Editing a nanobody against a Gcp-like protein

The target is a Gcp-like domain-containing protein from Mycoplasmatota, possibly just one domain of it.

Target sequence: MKKFKLFFDSSFKHLNLCLLDKNLQIVNSLSIETNNNLTDLALEYLNNFLKKNKVKNKQIEAFYVTLGPGNYTGVRMGCIVAKTWCMINHGCKLCAIDTLRLQVLHANGISVLDATGSKKYYAIYRDGTGKPALTDEARLDATCKDNMDLPLYKNFENTNIFESLVSNLENFTEFKDVNLLEPLYLKPPV

Starting nanobody: DVQLVESGGGLVQPGGSLRLSCAYSGSISSIFIMDWYRQAPGKERELVAGIVKNPRNDADSTNYADSVKGRFTISRDSAKNTVYLQMNSLKPEDTAVYYCNALQSRGDGVLRYWGQGTQVTVSS

Modelled complex:
């Protein structure tokens, strides 16, 4: 029976779904702008996505999810969906990445996501290592000028989420105990 | 379409060196990543090294698997549309088929291209 990898991201401004085959080819993908109603419909979109591609749940060998930072409700929903999926489908690996890390192609770059209150989530990655933090525009501008040797990735405008996904498949962390999966919160909910 | 052609594989002794080449051609304007992968018998393909252009300073940004850091170097000659993998201090565990890989942006999607592979064998 053919096996696939499933990607689920609702951590920022879109619900993103992707199905990858054993050759790491995208079989299909879906990207829909989020709103409050989309959180309620995400499982329906996921089920329809798999049905359209004629993929059964047991064919998903790994579930890839984003941890944020980002939209609070979306990050929570993604984590809940991924945990529930892997609890029901015992053979499915649970793999996760923070959203700032995902945005960076390979291992080097400045990663930025808009946050509420005119703040920014950011991290500086060198050789895959970085520390997510909250900042403002002025401090971010200074950081970017001090790190001109690094590419800049902002709000998935420089590289779309699926380009980021396929370049980072080996950078996800496997969670053998699904109860250890936790969203990355850098800002209190509002 | 994008075509990738690897060359430079062969048999070497432990501690030896090889340089792999990947020539890319066709509709290449929206390629945003070039990578080297390898696959040993009975194992999954694994990323070895990757290269992407940093538009802020026009230099290449490179990435390496932990197992090859300090021994392998990826580089690009854009005038020749060729990516190289310089492999030094080769070990028996580096024995694999090495594949060139390109990622191309296509509006709302991504296309991945593979070369045919080149065999590297590290043995006495």
């Amino acid at each position: 029976m053919k096996k696939f990898k499933l990607f689920f991201d609702s951590s920022f401004k879109h619900l993103n779904l992707c199905l990858l085959d054993k050759n790491l080819q995208i079989v299909n993908s879906l990207s829909i702008e989020t709103n409050n109603n989309l959180t309620d419909l995400a499982l329906e979109y996921l089920n329809n996505f798999l049905k359209k591609n004629k993929v059964k749940n047991k064919q998903i060998e790994a579930f890839y999810v984003t941890l944020g930072p980002g939209n609070y409700t979306g990050v929570r929903m993604g984590c809940i969906v991924a945990k529930t999926w892997c609890m029901i489908n015992h053979g499915c690996k649970l793999c996760a990445i923070d959203t700032l890390r995902l945005q960076v192609l390979h291992a080097n770059g400045i990663s930025v996501l808009d946050a509420t209150g005119s703040k920014k989530y950011y991290a500086i990655y060198r050789d895959g290592t970085g520390k997510p933090a909250l900042t403002d525009e002025a401090r971010l501008d200074a950081t970017c000028k001090d790190n001109m040797d690094l590419p800049l990735y902002k709000n998935f405008e420089n590289t779309n989420i699926f380009e980021s996904l396929v370049s980072n498949l080996e950078n996800f962390t496997e969670f053998k105990d699904v109860n250890l999966l936790e969203p990355l919160y850098l800002k209190p909910p509002v | 379409d994008v075509q990738l052609v690897e060359s430079g594989g062969g048999l070497v002794q432990p501690g030896g060196s090889l340089r792999l080449s990947c020539a890319y051609s066709g509709s290449i304007s929206s390629i945003f990543i070039m990578d080297w992968y390898r696959q040993a018998p009975g194992k999954e393909r694994e990323l070895v090294a990757g290269i992407v252009k940093n538009p802020r300073n026009d230099a290449d940004s490179t990435n390496y698997a932990d197992s090859v850091k300090g021994r392998f170097t990826i580089s690009r000659d854009s005038a020749k549309n060729t990516v190289y993998l310089q492999m030094n201090s080769l070990k028996p565990e580096d024995t694999a088929v090495y594949y060139c890989n390109a990622l191309q942006s296509r509006g709302d999607g991504v296309l991945r291209y593979w070369g045919q592979g080149t065999q590297v064998t590290v043995s006495s």

The site spans a helical stretch from Phe162 to Glu170, the strand residues Lys93 and Tyr153, and loops around Leu24, His106, Asp127 and Asp149. Both chains are numbered sequentially, without an antibody numbering scheme. All structures and effects here come from computation and interface scoring, not from experiment. Each variant is compared with the template, the best design so far, which at first is the starting nanobody.

What does Ile51Arg do in the nanobody's CDR2? Result: The variant is inferior by the score. Ile51 only grazes the target's His106, and arginine does no more. The contacts do not explain the decline, though a charged side chain may suit the nanobody's own fold less well here.

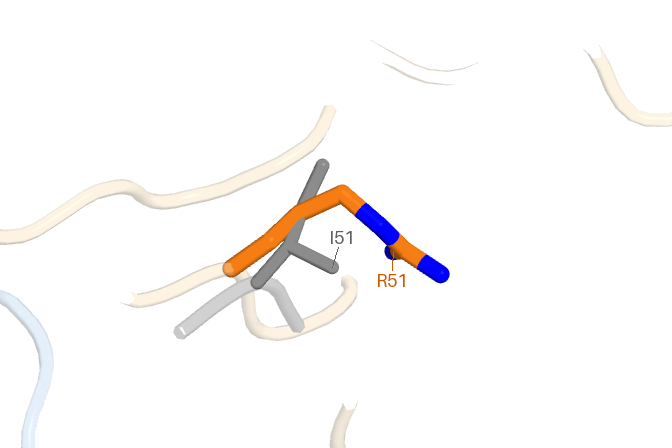
Ile51Arg, with no target residue near enough to draw; close-ups show the old side chain in gray, the new one in orange and target residues in blue. Throughout, dashed lines are the polar contacts of just the one model drawn; the text counts only contacts that most of the models share.

How do Arg56Asn in CDR2 and Leu103Val in CDR3 fare together? Result: The score rates the pair inferior, and the variant has no reliable pose. In the template, Arg56 hydrogen-bonds to the target backbone at Cys144, Asn147 and Leu150 and lies against Met148, Pro151 and Leu152. Leu103 rests on the target's Val166 and Ser167. Both replacements are shorter and may fall short of these partners, but their effects cannot be separated.

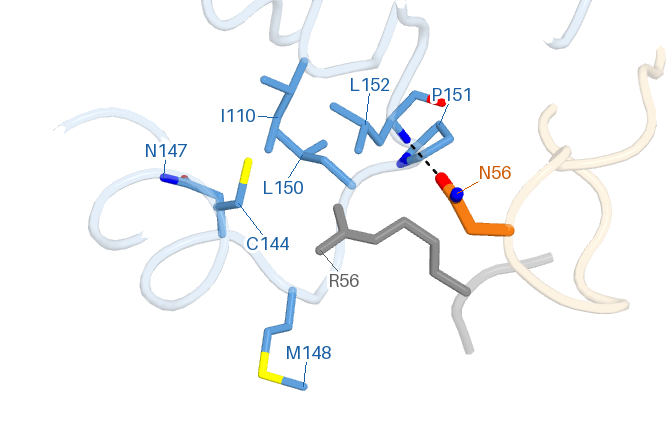
Arg56Asn near the target's Cys144, Asn147, Met148, Leu150, Pro151 and Leu152.

What follows from Ile33Val in CDR1 with Asn57Thr in CDR2? Result: By the score the variant is about level, so the template stays. Ile33 touches the target's Leu105 and His106, while the smaller valine keeps only His106. Residue 57 just brushes the target's Met148 and Asp149 either way, and the nanobody's Val110 picks up a contact with Val166. These small shifts appear to matter little or to cancel out.

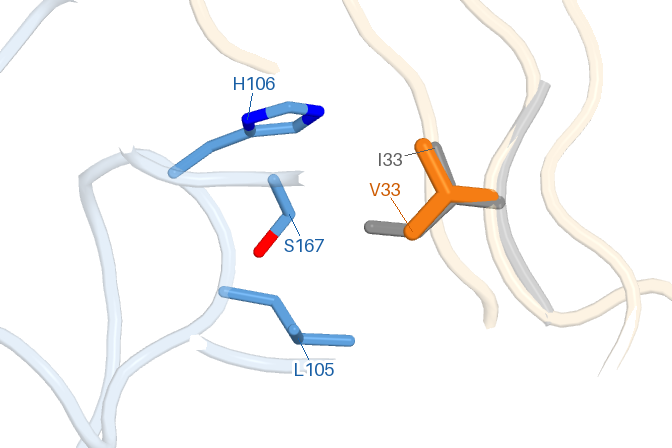
Ile33Val beside the target's Leu105, His106 and Ser167.

What happens with Ser105Leu in CDR3? Result: This variant is far inferior by the score. The nanobody's Ser105 donates a hydrogen bond to the target's Glu163, and with leucine no dependable pose emerges. The likely reason is that leucine removes the hydroxyl and pushes hydrophobic bulk against a carboxylate.

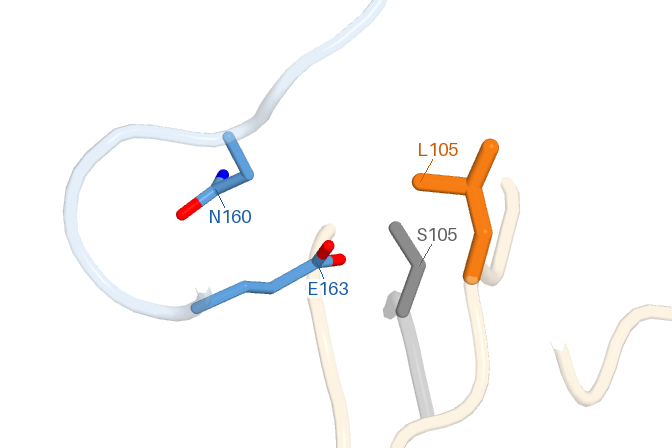
Ser105Leu with the target's Asn160 and Glu163.

How does Leu103Arg fare in the same loop? Result: The score marks it far inferior. Leu103 covers Val166 and Ser167 on the target's helix, whereas the arginine variant cannot be placed with confidence. A long, charged side chain is probably a poor fit for this snug, partly hydrophobic spot, even with the target's Glu163 nearby.

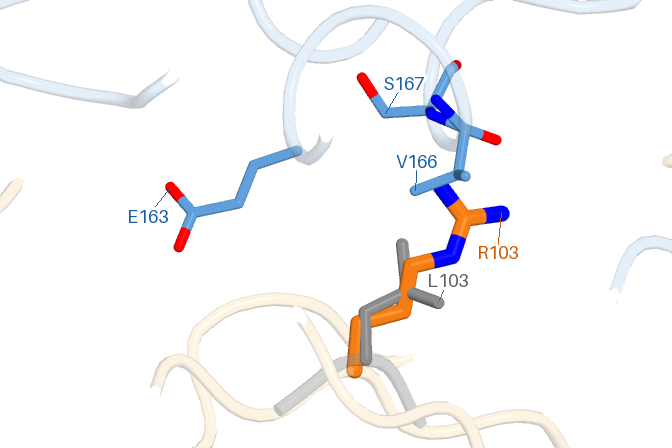
Leu103Arg laid onto the template's pose, with the target's Glu163, Val166 and Ser167.

What comes of Phe32Arg in CDR1 with Arg112Tyr in CDR3? Result: Together they are far inferior by the score, and the pose is uncertain. In the template, Phe32 lies against the target's Leu105 and Glu163. Arg112 hydrogen-bonds to the target backbone at Leu24 and Val166, leans on Leu24, and bonds to Gln25 through its own backbone. Losing either the phenyl ring or the guanidinium group could be responsible.

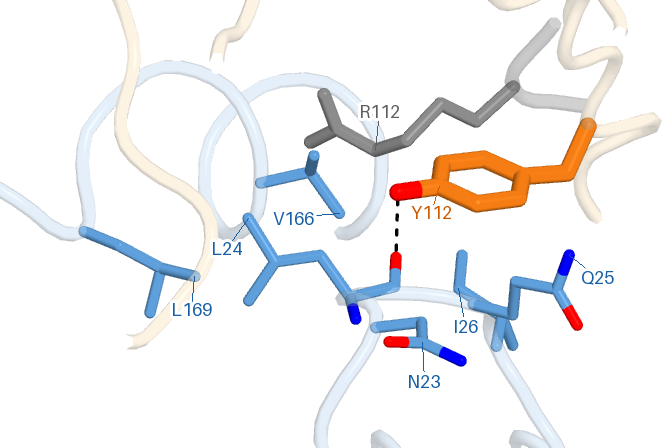
Arg112Tyr among the target's Asn23, Leu24, Gln25, Ile26, Val166 and Leu169.

What does Arg112Thr do as a single edit? Result: It is far inferior by the score, with no trustworthy pose. Arginine links a target loop, at Leu24, to the helix, at Val166. Threonine can form hydrogen bonds too, but it is presumably much too short to span the two.

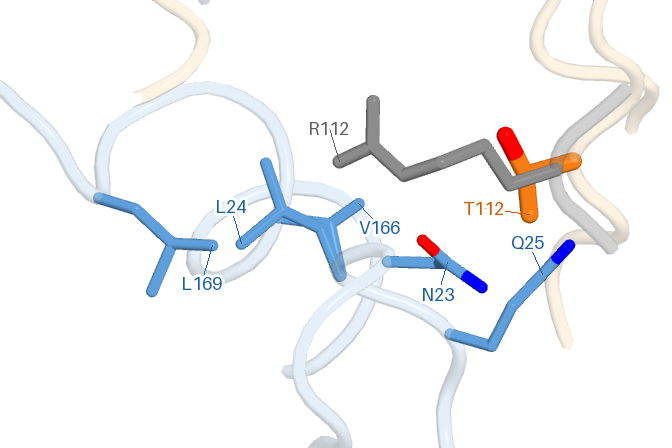
Arg112Thr laid onto the template's pose, near the target's Leu24, Gln25 and Val166.

How do Ile33Arg in CDR1 and Leu111Lys in CDR3 fare together? Result: The variant is superior by the score and becomes the template, carrying both edits forward. Where Ile33 only touched the target's Leu105 and His106, arginine hydrogen-bonds to the backbone of Leu105 and Ser167 and lies along Ser167. Leu111 had no steady partner, while lysine rests on the target's Gln25.

Nearby, the nanobody's Val52 gains contact with the target's His106 and Ser61 forms a hydrogen bond to it, while Asp35 loses one. Longer side chains reaching new partners plausibly explain the gain, but neither edit can be credited alone.

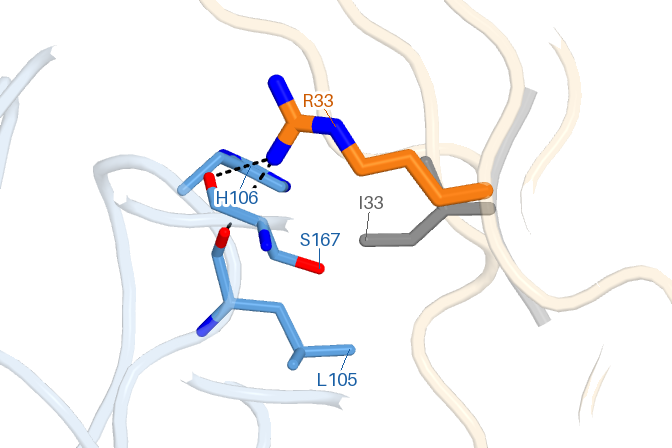
Ile33Arg with the target's Leu105, His106 and Ser167.

What is the effect of Arg112Val on this template? Result: By the score it is far inferior. Arg112's bonds to the target's Leu24 and Val166 give way to an unresolved pose. Valine is shaped like threonine and has no side-chain donor, which again suggests a need for reach and hydrogen bonding.

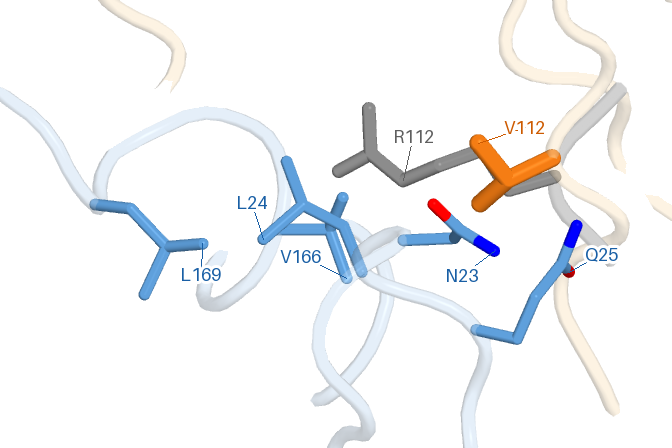
Arg112Val near the target's Asn23, Leu24, Gln25, Val166 and Leu169.

What happens with Asn54Phe in CDR2? Result: The variant scores as far inferior. Asn54 hydrogen-bonds to the backbone of the target's Asp149 and sits against Pro151, and phenylalanine keeps only the Pro151 contact. The nanobody's Arg56 also loses its bonds to Cys144 and Asn147, and Val52 leaves the target's Leu105. The ring seems both to forfeit a polar anchor and to disturb the surrounding loop.

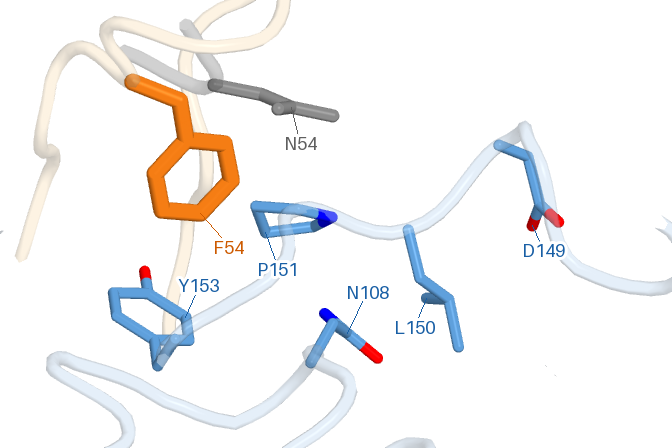
Asn54Phe with the target's Asn108, Asp149, Leu150, Pro151 and Tyr153.

How does Lys111Pro fare in CDR3? Result: The score is essentially unchanged, and the template keeps lysine. Proline retains only a faint touch of the target's Gln25. Elsewhere the nanobody's Pro55 meets Pro151 and Asn63 bonds to His106, while Arg56 loses Cys144 and Leu152. Lysine's contact therefore looks dispensable, which hints, without proving it, that Arg33 supplied more of the earlier gain.

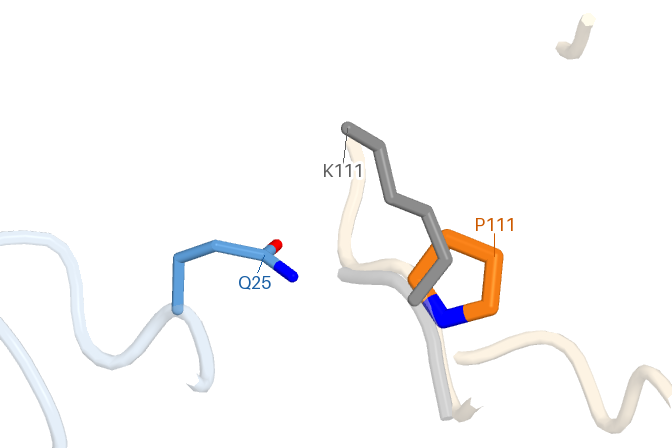
Lys111Pro beside the target's Gln25.

What follows from Val52Thr in CDR2 with Val110Asn in CDR3? Result: The pair is far inferior by the score and yields no convincing pose. In the template, Val52 touches the target's Leu105 and His106, and Val110 sits on Phe162 and Glu163. Both edits bring polar groups into nonpolar contacts. An amide beside Phe162 may be costly, but this variant cannot assign the loss to one edit.

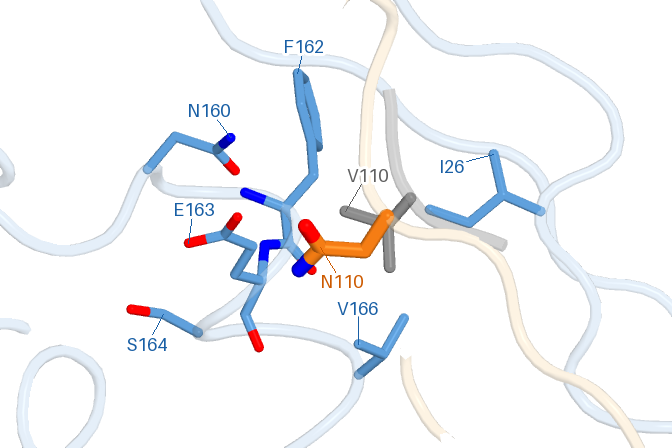
Val110Asn laid onto the template's pose, near the target's Ile26, Phe162, Glu163 and Val166.

What does Phe32Tyr do in CDR1? Result: It is inferior by the score. Tyrosine stays against the target's Glu163 and adds a hydrogen bond to Ser167, but it loses phenylalanine's contact with the target's Leu105, as does the nanobody's Val52. The new bond apparently fails to repay the lost hydrophobic packing.

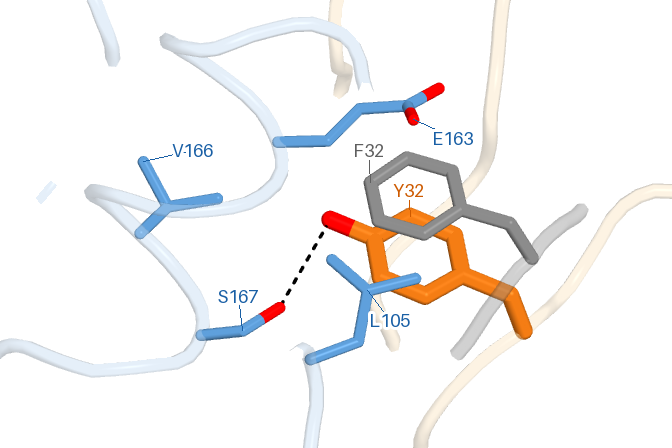
Phe32Tyr with the target's Leu105, Glu163, Val166 and Ser167.

What is the effect of Arg112Tyr by itself? Result: The score finds it far inferior, and no firm pose is predicted. Tyrosine is long, but its rigid ring and single hydroxyl probably cannot reproduce arginine's bonds to both Leu24 and Val166 of the target. This edit alone could thus account for the earlier decline with Phe32Arg, whose own effect remains unknown.

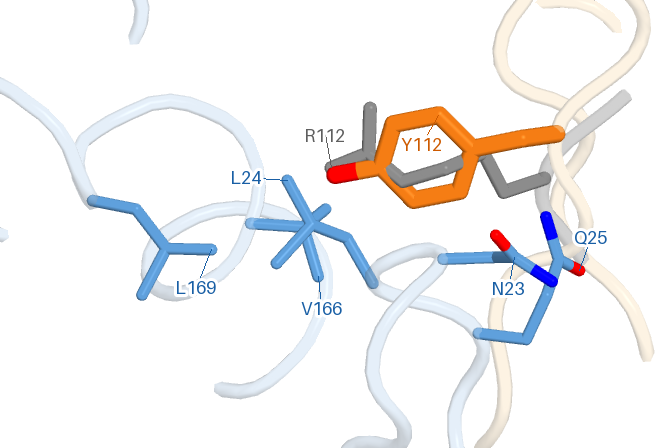
Arg112Tyr near the target's Asn23, Leu24, Gln25, Val166 and Leu169.

What happens with Val52Gly in CDR2? Result: This variant is far superior by the score and becomes the template. Valine lay against the target's Leu105 and His106, whereas glycine hardly meets His106. That histidine now forms hydrogen bonds with the nanobody's Arg33 and the backbone of Phe32, and the framework residue Glu44 gains a salt bridge to the target's Lys93.

In exchange, Arg33 gives up its bonds to the target backbone at Leu105 and Ser167, and Arg56 its bond to Cys144. Removing the side chain probably makes room, or frees the loop, so that the nanobody settles better around His106. Threonine, being as bulky as valine, would offer no such room.

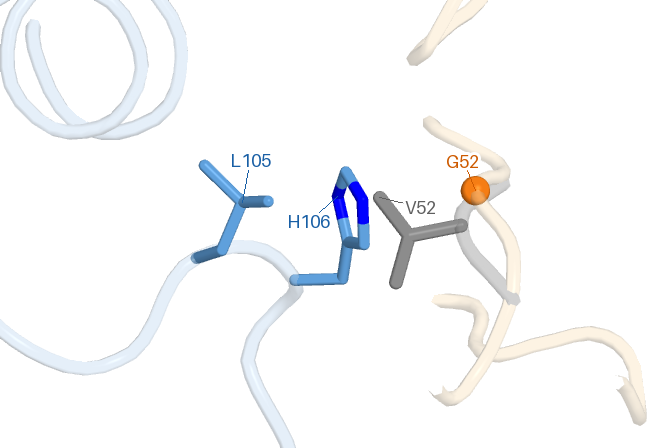
Val52Gly beside the target's Leu105 and His106.

How do Arg33Asn in CDR1 and Arg56Leu in CDR2 fare together? Result: By the score they are far inferior, leaving the pose in doubt. In the template, Arg33 bonds to the target's His106 and lies against it and Ser167. Arg56 bonds to the target backbone at Met148 and Leu150 and rests on Met148 and Pro151. Asparagine has less reach and leucine has no side-chain donor, so either edit may contribute.

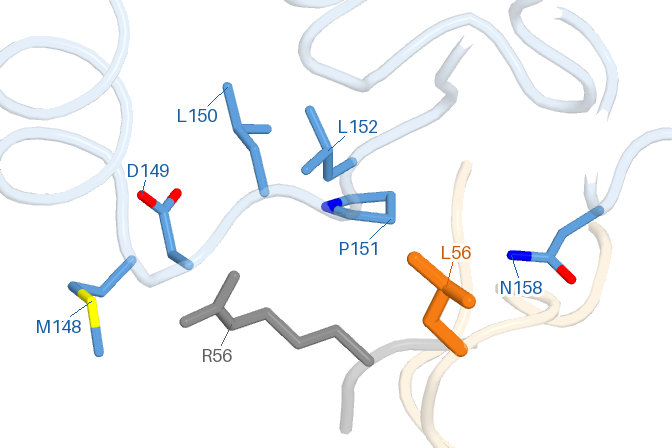
Arg56Leu laid onto the template's pose, near the target's Met148, Asp149, Leu150, Pro151 and Leu152.

The best design overall carries Ile33Arg, Val52Gly and Leu111Lys. It is far superior to the starting nanobody by the score, and its interface is predicted with confidence.

Final nanobody: DVQLVESGGGLVQPGGSLRLSCAYSGSISSIFRMDWYRQAPGKERELVAGIGKNPRNDADSTNYADSVKGRFTISRDSAKNTVYLQMNSLKPEDTAVYYCNALQSRGDGVKRYWGQGTQVTVSS

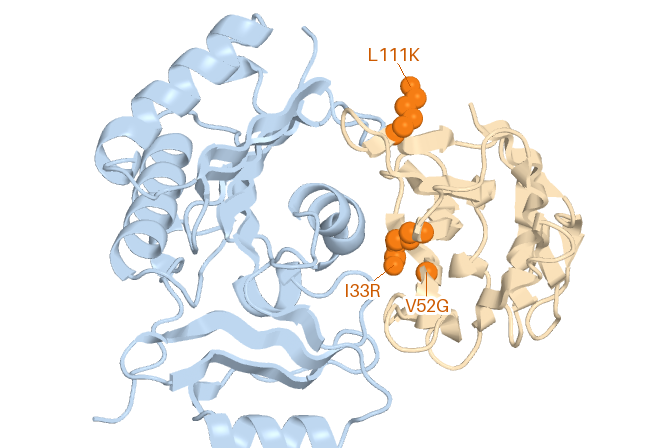
The final complex, with the target in pale blue, the nanobody in pale orange and side chains that differ from the start as orange spheres.

For this target, the predictions favor well-placed hydrogen-bond donors around a few hydrophobic contacts. The clearest preferences are the nanobody's Arg112, bridging the target backbone at Leu24 and Val166, Ser105 facing Glu163, and Asn54 bonding to the backbone of Asp149. They also favor Leu103 on Val166, Phe32 on the target's Leu105, and glycine at nanobody position 52, which seems to leave room for His106. Arg33 at His106, Arg56 along the Met148 loop and Val110 on Phe162 are worth keeping, though they were only edited in pairs. Position 111 appears tolerant.

The predictions disfavor threonine, valine or tyrosine at nanobody position 112, bulky hydrophobic side chains at 54 or 105, arginine at 51 or 103, and tyrosine at 32. An added hydrogen bond need not help, and removing a side chain can help when its neighbors gain better contacts.